# Reviewing minibinder mutations against an ArsR/SmtB family transcription factor

The target is an ArsR/SmtB family transcription factor from Marinitoga, or possibly one domain of it.

Target sequence: MKNLLYKWGDIIFEKDVEKLANVFSVLGSPIRIKILSLLLERPYCVNHISKSLNISQPLASQHLKSLKENGFVICERDAQRIRYKISSEEFKEFLNKLISEIKKLEVIK

Starting binder sequence: DKKEKSKDGKIEIEMTFKDGSLSVSLEIDSQGNMIKLIVKGKNPKLSKIIQKILKKVYKKMGKKTKIEDLIKAFYFLVVFLKFVLEKREKKSQ

Modelled complex:
Amino acid sequence: MKNLLYKWGDIIFEKDVEKLANVFSVLGSPIRIKILSLLLERPYCVNHISKSLNISQPLASQHLKSLKENGFVICERDAQRIRYKISSEEFKEFLNKLISEIKKLEVIK
Amino acid sequence: DKKEKSKDGKIEIEMTFKDGSLSVSLEIDSQGNMIKLIVKGKNPKLSKIIQKILKKVYKKMGKKTKIEDLIKAFYFLVVFLKFVLEKREKKSQ
């Protein structure tokens, strides 16, 4: 994930385009954006995320897996609990700014 | 300010940043294929780079994403590219 962010101005290779497409396709999901918004506050387990968004645990887990596989979140393992958190402070700053701008923009149908 | 016109199966999307730094206009067909993309802004060099990246990435996203999510992903990509590339340009001065 680091190298992708540091090469945006010089994106020339097809593999970098593929990575960008995969990353932003993941972010297009309203459920995943809501999950990321929760995690900006603090780390949470899947149960809390499920209850907060009023979705099933399997669905929440599926979206968290996708976010983790794409490098947006990481896990903290505590004996019997797994909590998810945003992967870096740089990404937190980006997300805060991105969500702030999106709240000013209504989704076009 | 956002506008959407849906005629003849075409969807037109406009995105304008409040500070006037960038304006993006995207026209897509009913299947999500890009018909037209216009990127304008205060920095023409940056606008051109953003336009090139958007065209390439959108094409790849369109193969994997349903239209509703694709439009939202496009908004996120535009915001991301603007802030990342603006930061790089300022630091290289």

Every structure and outcome here is a computed prediction, and none has been checked by experiment.

## Y75W + F76L + F80M

This variant changes three aromatic residues in the binder's third helix. The starting design, which is the first incumbent, cannot be placed reliably on the target, so their original contacts are unknown.

For Y75W + F76L + F80M, predicted binding to the target is lower. The variant's placement is also uncertain, leaving no contacts to explain the drop.

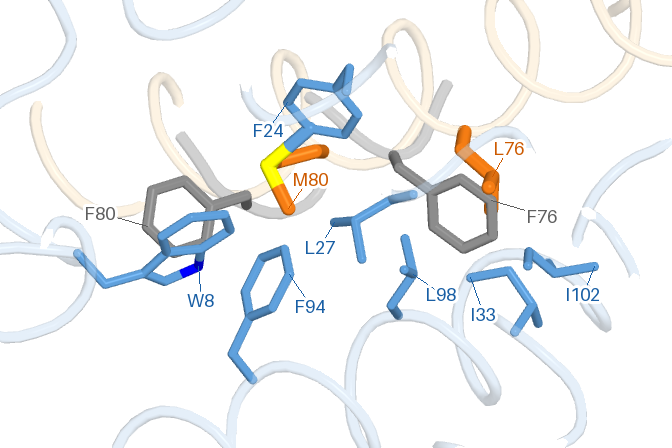
F76L and F80M near target Trp8, Phe24, Leu27, Ile33, Phe94, Leu98 and Ile102, with old side chains gray, new ones orange and target residues blue. Here and below, any dashes link polar atoms that lie close in one sampled model; the text goes by what most predictions agree on, which may be fewer bonds.

## K18N + F76A + F80L

Binder Lys18, in a loop, becomes a neutral amide, while Phe76 and Phe80 in the third helix give up their rings. None has known partners.

With these mutations in place, the modelled binder engages the target worse than the incumbent does. No trustworthy pose emerges. Both variants so far remove the same phenylalanines, which hints that the rings are useful, though neither tests them alone.

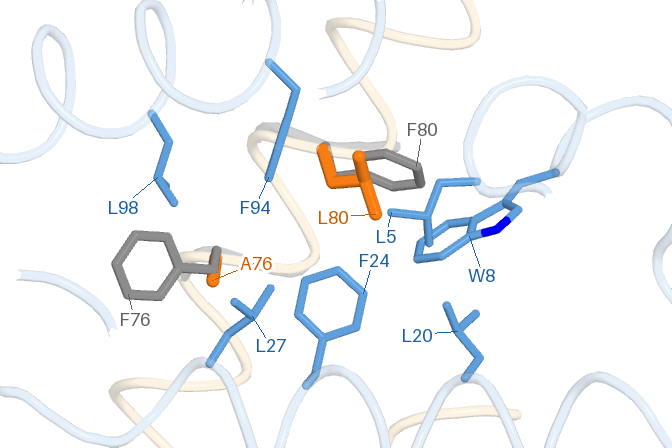
F80L and F76A with target Leu5, Trp8, Leu20, Phe24, Leu27, Phe94 and Leu98.

## M61E

Met61, in the binder's second helix and without assignable contacts, becomes a negatively charged glutamate.

M61E is predicted to destabilize the complex. The pose stays unresolved, so any reason is tentative, but a carboxylate would be costly if this position faces a nonpolar surface.

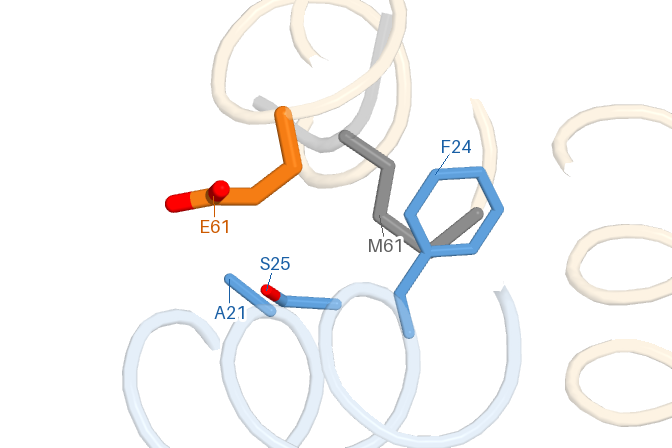
M61E with target Ala21, Phe24 and Ser25.

## V57G + D69N

Binder Val57 in the second helix loses its side chain, and Asp69 in the third loses its charge. What either touches is unknown.

V57G + D69N leaves the binder's predicted hold on the target looser than the incumbent's. There is still no dependable geometry to read. Glycine tends to weaken helices, but its effect cannot be separated from that of D69N.

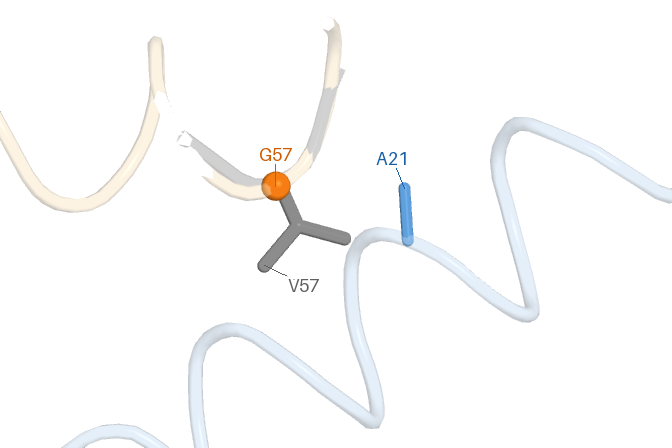
V57G near target Ala21, with the old binder superimposed on the new pose.

## V57Q

Binder Val57, its partners undetermined, now changes alone to a longer, polar glutamine.

Computed binding to the target is lower for V57Q, and the docking remains ambiguous. Glutamine suits helices well, so lost nonpolar packing is a more plausible cause here than a weakened helix.

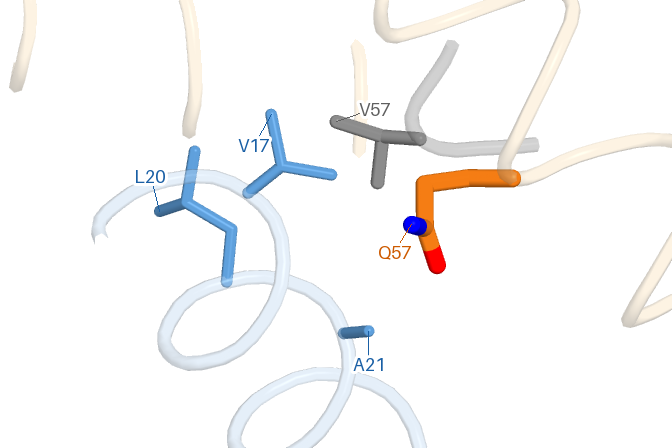
V57Q with target Val17, Leu20 and Ala21.

## E4D + V57I + A73L

Binder Glu4 shortens in a loop, while Val57 in the second helix and Ala73 in the third grow larger. No contacts can be assigned to the originals.

The variant is predicted to engage the target less well than the incumbent, again without a credible pose. Crowding at 57 or 73 is possible but unproven. The starting design remains the incumbent.

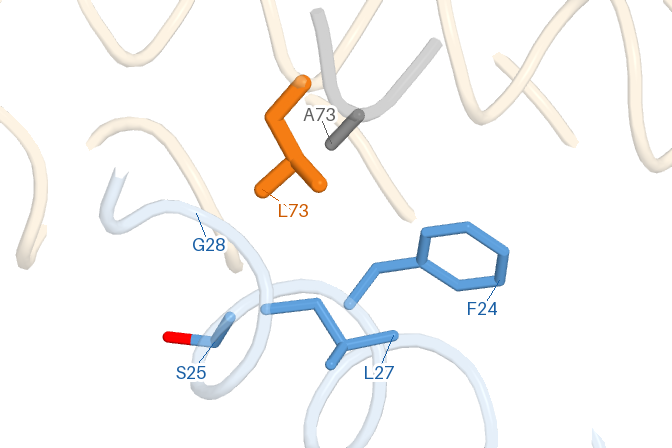
A73L with target Phe24, Ser25, Leu27 and Gly28.

## F83M

Phe83, in the binder's third helix and likewise without defined contacts, trades a rigid ring for a flexible nonpolar chain.

F83M stabilizes the predicted complex and becomes the incumbent. The binder now has a well-defined pose, with Met83 resting against target Phe94, Lys97 and Glu101. Methionine probably adapts to this patch, formed by a ring and long charged side chains, more easily than phenylalanine can. This single mutation accounts for the gain.

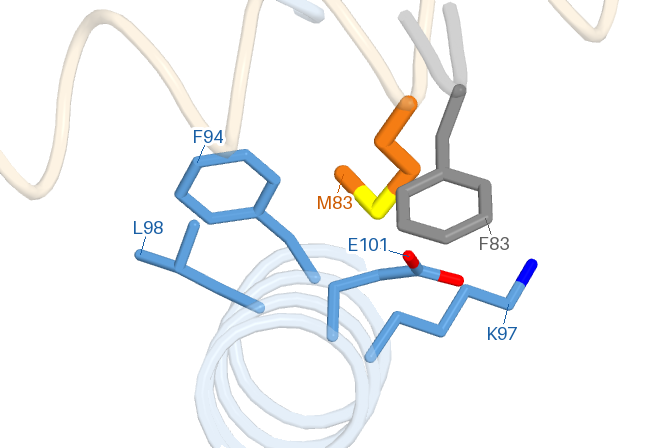
F83M with target Phe94, Lys97, Leu98 and Glu101.

## D1N + K87E + K91E

Binder Asp1, in the N-terminal loop, grazes target Val107. Binder Lys87 and Lys91, late in the third helix, have no persistent partners, and both reverse charge.

The trio leaves the modelled hold on the target tighter, and all three are carried forward. Asn1 brushes target Lys109, Glu91 brushes target Tyr6, and Glu87 finds no stable partner. Elsewhere, binder Lys64 meets target Ala21 and binder Arg88 meets target Tyr6, while binder Thr65 loses a hydrogen bond to target Ser25 and binder Val84 leaves target Trp8. The gain may reflect altered charge or seating, and no single mutation can claim it.

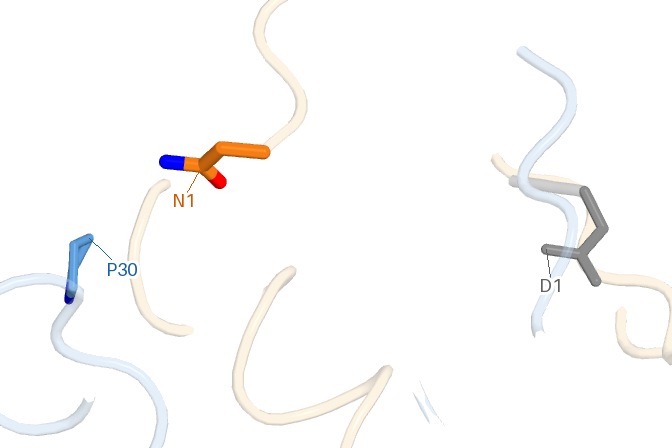
D1N near target Pro30, with the old binder superimposed on the new pose.

## E86K

Binder Glu86, in the third helix, has no lasting contact with the target and switches to a positive charge.

For E86K, predicted binding is about steady, and the incumbent stays. Lys86 is equally unengaged, which probably explains the tolerance. Binder Lys64 loses contact with target Ala21 and Asn22, and binder Arg88 with target Tyr6, at no evident cost.

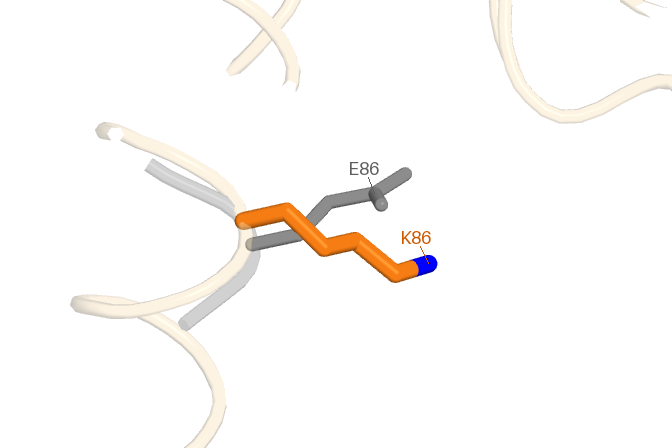
E86K, with no target residue near enough to be drawn.

## K56W + Y75I

Binder Lys56, in the second helix, lies against target Val17. Binder Tyr75, in the third, lies against target Val107.

With K56W + Y75I, the target is predicted to be engaged about as well as by the incumbent, which is retained. Trp56 keeps the Val17 contact, while Ile75 only skims target Leu105 and Val107. Both positions seem permissive, although a gain at one could mask a loss at the other.

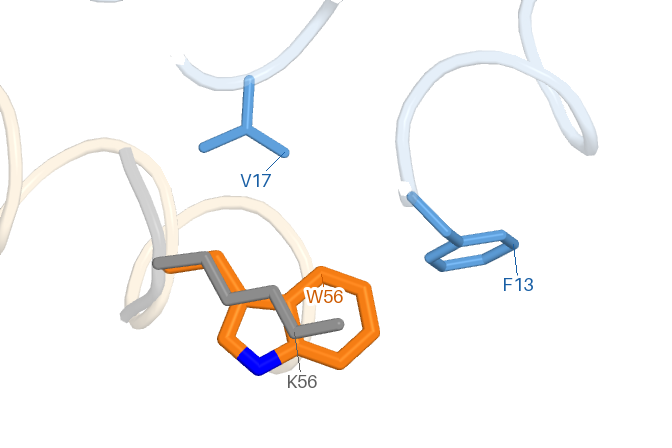
K56W with target Phe13 and Val17.

## D69Q + V84L

Both mutations lengthen side chains in the binder's third helix. Asp69 sits against target Gly28, and Val84 against target Leu5.

The pair stabilizes the modelled complex and joins the incumbent. Gln69 now spans target Gly28 and Ser29, and Leu84 reaches target Trp8 as well as Leu5. Extra reach is a likely explanation, with a neutral amide beside a small polar patch and a leucine against nonpolar side chains. Their separate shares are unknown.

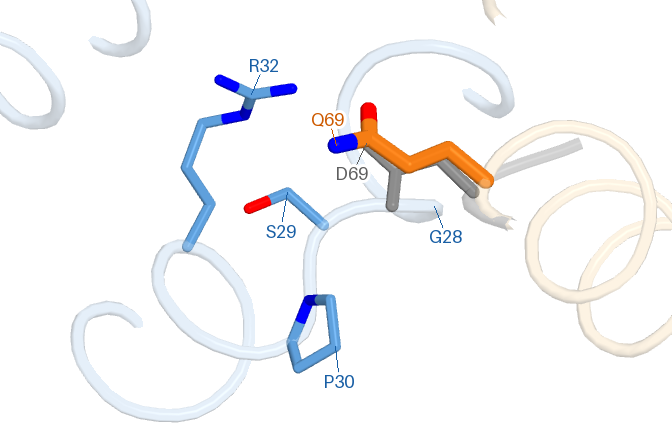
D69Q with target Gly28, Ser29, Pro30 and Arg32.

## V79I + R88E

In the binder's third helix, Val79 nestles among target Leu98, Glu101 and Ile102. Binder Arg88 lies along target Trp8 and hydrogen-bonds to its backbone.

V79I + R88E loosens the predicted hold relative to the incumbent. Ile79 keeps Leu98 and Glu101 but exchanges Ile102 for target Leu105. Glu88 leaves Trp8 for target Asn3 and Tyr6, hydrogen-bonding to the Asn3 backbone. Binder Ile49 gains target Gly9, and binder Lys64 loses target Ser25. Arginine pairs well with a tryptophan ring, so losing it may hurt, as may the added bulk at 79.

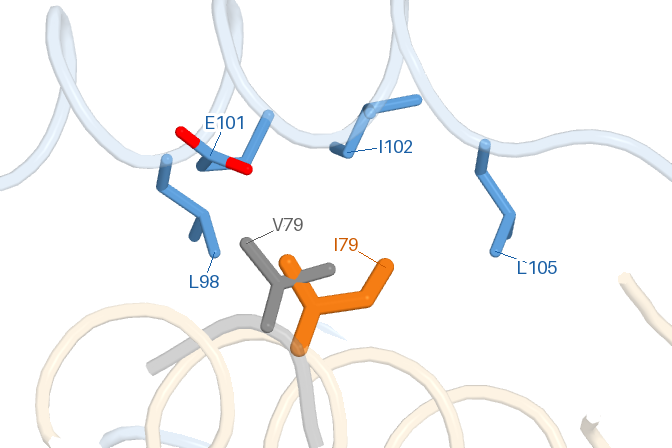
V79I with target Leu98, Glu101, Ile102 and Leu105.

## E14M + A73G

Binder Glu14, in the first strand, has no regular partner on the target. Binder Ala73, in the third helix, contacts target Phe24.

For E14M + A73G, computed binding is higher, and both are kept. Met14 forms a backbone-to-backbone hydrogen bond with target Ile108, and binder Lys18 gains target Glu106. Gly73 only lightly meets target Phe24 and Gly28. The new hydrogen bond suggests better pairing with the target's C-terminal strand. Because it uses backbone atoms, any help from methionine is indirect, and the room freed by glycine could matter too.

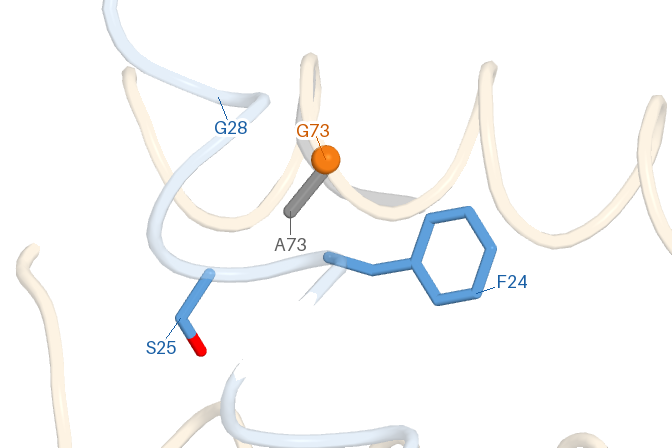
A73G with target Phe24, Ser25 and Gly28.

## I49K + K82F

Binder Ile49, in the second helix, covers target Gly9. Binder Lys82, in the third, just reaches target Glu101.

With these mutations, the modelled binder engages the target far worse than the incumbent does. Neither new side chain holds a contact. Binder Lys60 and Lys64 lose their salt bridges to target Glu14 and Glu18, respectively, and binder Lys18 leaves target Glu106. Replacing a nonpolar residue over glycine with a charged one may unseat the second helix, though K82F could contribute.

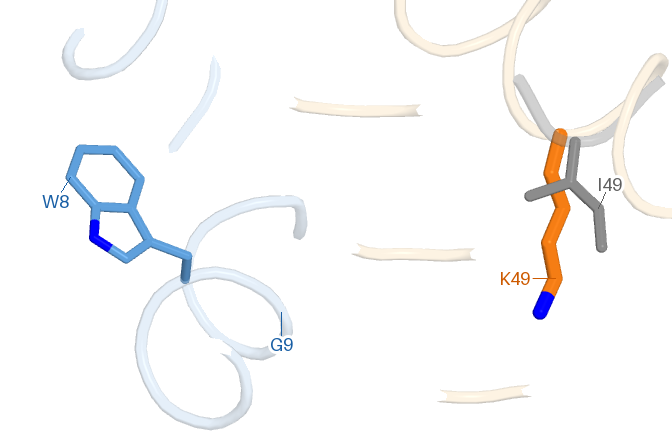
I49K with target Trp8 and Gly9.

## I50L + K56V

Both positions lie in the binder's second helix, where Ile50 contacts target Trp8 and Lys56 contacts target Val17.

I50L + K56V is predicted to destabilize the complex. Val56 retains Val17, but Leu50 loses Trp8, and binder Met83 loses target Phe94. Binder Lys2 and Lys18 pick up target Val107 and Lys104, respectively, and binder Glu86 no longer sits near the like charge of target Glu101, yet these changes do not compensate. Isoleucine's shape may matter at 50, although valine is also a poorer helix former than lysine at 56.

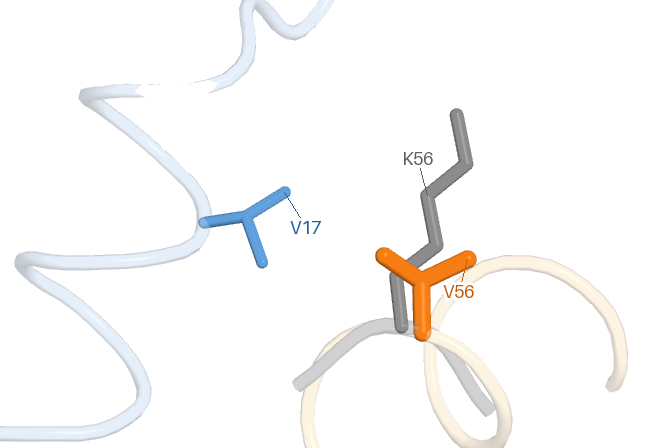
K56V with target Val17.

## K3V + E4R + L81A

Binder Lys3 and Glu4 lie in a loop and Leu81 in the third helix. None touches the target consistently.

These mutations leave the predicted hold far looser than the incumbent's. The replacements make no lasting contacts either, yet binder Met14 and Thr16 lose their backbone hydrogen bonds to target Ile108 and Glu106, and binder Lys64 leaves target Ala21. Direct contacts at the mutated sites do not explain this. One or more of these residues may support the fold that presents the binder's strand.

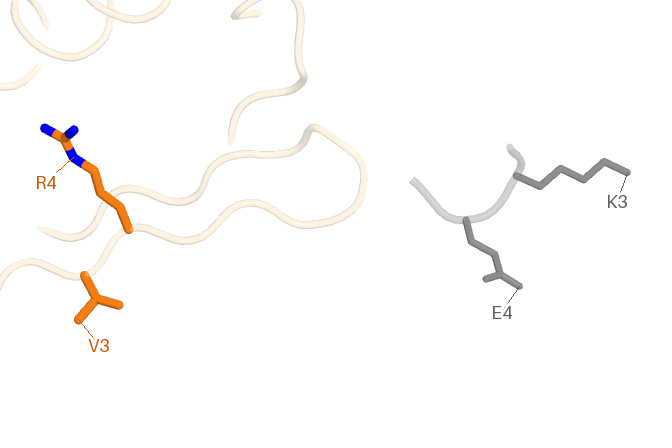
E4R and K3V, with the old binder superimposed on the new pose and no target residue near enough to be drawn.

## F76I + V79W

In the binder's third helix, Phe76 sits among target Phe24, Leu27, Ile33, Leu98 and Ile102. Binder Val79 meets target Leu98, Glu101, Ile102 and Leu105.

Predicted binding is far lower for F76I + V79W, and the binder can no longer be placed reliably. Isoleucine may underfill the hydrophobic pocket, while tryptophan may overfill the neighboring site. If so, moving bulk one turn along the helix cannot replace a matching shape at each position.

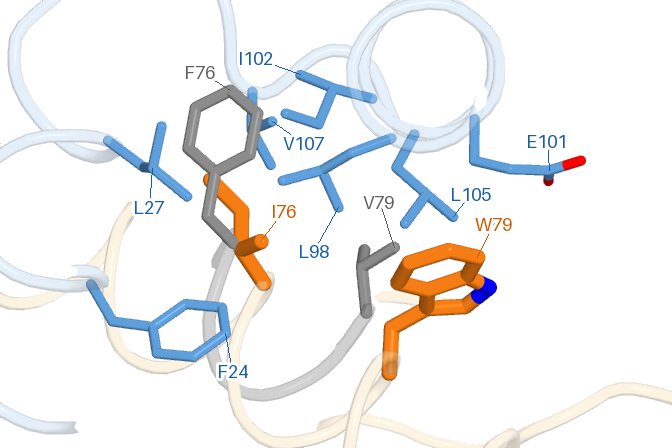
F76I and V79W with target Phe24, Leu27, Leu98, Glu101, Ile102, Leu105 and Val107.

## K60Y + F76P + M83Y

Binder Lys60, in the second helix, forms salt bridges with target Glu14 and Glu18. In the third helix, binder Phe76 occupies the pocket around target Phe24, and binder Met83 contacts target Phe94, Lys97, Leu98 and Glu101.

The variant is expected to engage the target far worse than the incumbent, and its pose is undefined. Each mutation is suspect: Tyr60 cannot form salt bridges, Pro76 removes the ring and may bend the helix, and Tyr83 restores an aromatic where methionine outperformed phenylalanine.

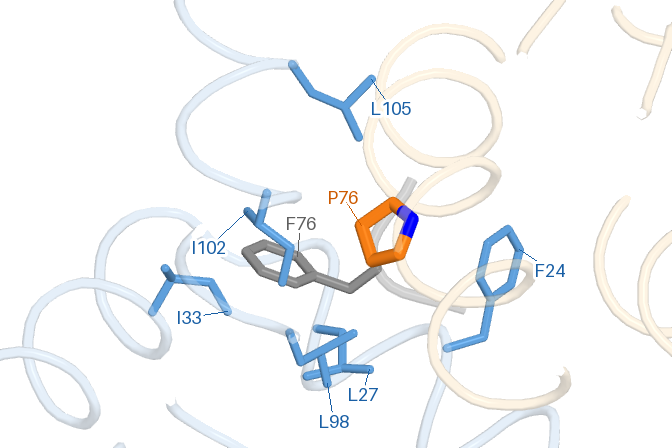
F76P with target Phe24, Leu27, Ile33, Leu98, Ile102 and Leu105.

## I49V + F80M

Binder Ile49, in the second helix, rests on target Gly9. Binder Phe80, in the third, touches target Leu20, Phe24 and Phe94.

I49V + F80M greatly destabilizes the predicted complex. Val49 loses Gly9, and Met80 keeps the target phenylalanines but loses Leu20. Binder Lys64 also stops lying against target Ala21, Asn22 and Ser25. Both replacements are nonpolar but smaller, suggesting that at least one of these sites needs reach and shape as well as hydrophobicity.

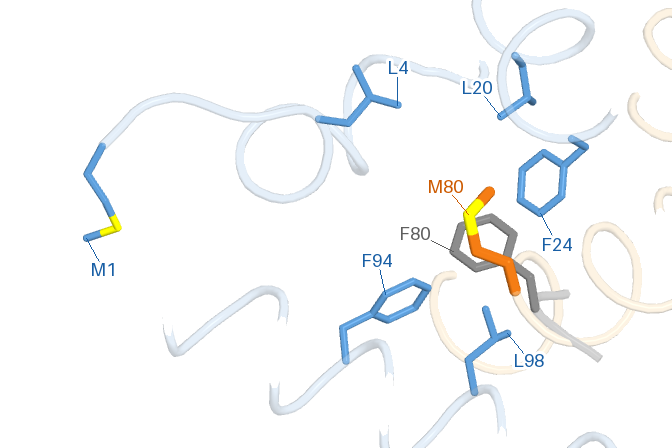
F80M with target Met1, Leu4, Leu20, Phe24, Phe94 and Leu98.

## The overall best design

The best design is the incumbent established by E14M + A73G, carrying D1N + E14M + D69Q + A73G + F83M + V84L + K87E + K91E. It is predicted to bind far better than the starting design, with a confidently modelled interface.

Final binder sequence: NKKEKSKDGKIEIMMTFKDGSLSVSLEIDSQGNMIKLIVKGKNPKLSKIIQKILKKVYKKMGKKTKIEQLIKGFYFLVVFLKMLLEEREKESQ

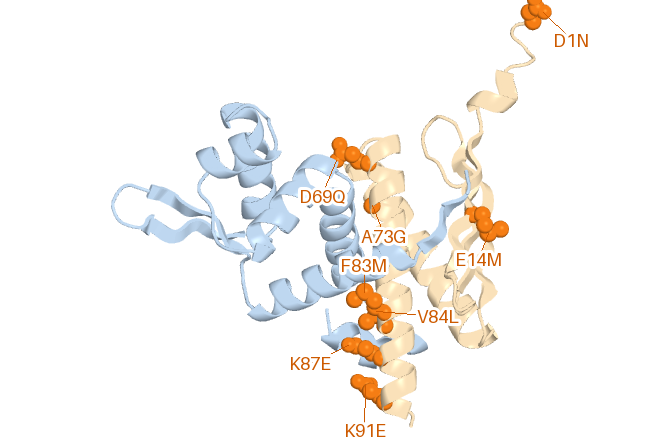
The whole final complex, with the target pale blue, the binder pale orange and side chains that differ from the start shown as orange spheres.

## What this target wants from a binder

The predictions favor a nonpolar helix face against target Leu20, Phe24, Leu27, Ile33, Phe94, Leu98 and Ile102. On the binder, that means phenylalanine at 76 and 80, compact valine at 79 and flexible methionine at 83. Only F83M is an isolated gain. Every variant replacing Phe76 or Phe80 scores lower, but always alongside other mutations. Toward the ends of this face, the best design uses Gln69 by target Gly28 and Ser29, and Leu84, Leu85 and Arg88 against target Trp8.

On the second helix, the models favor isoleucines at 49 and 50 for target Gly9 and Trp8, Val57 for target Leu20 and Ala21, and Met61 for target Ala21 and Phe24. Charges pair up nearby, with binder Lys60 bridging to target Glu14 and Glu18, and binder Lys64 to target Glu18. On the third helix, binder Glu87 pairs with target Lys97 in the final model. Binder Met14 and Thr16 add backbone hydrogen bonds to target Ile108 and Glu106, so their strand should stay well supported.

The predictions argue against polar or charged replacements at binder positions 49, 57 and 61, smaller side chains at 76 and 80, and probably extra bulk at 73, 79 and 83. Positions 56, 75 and 86 appear more forgiving, but a residue that makes no contact with the target is not necessarily safe to change.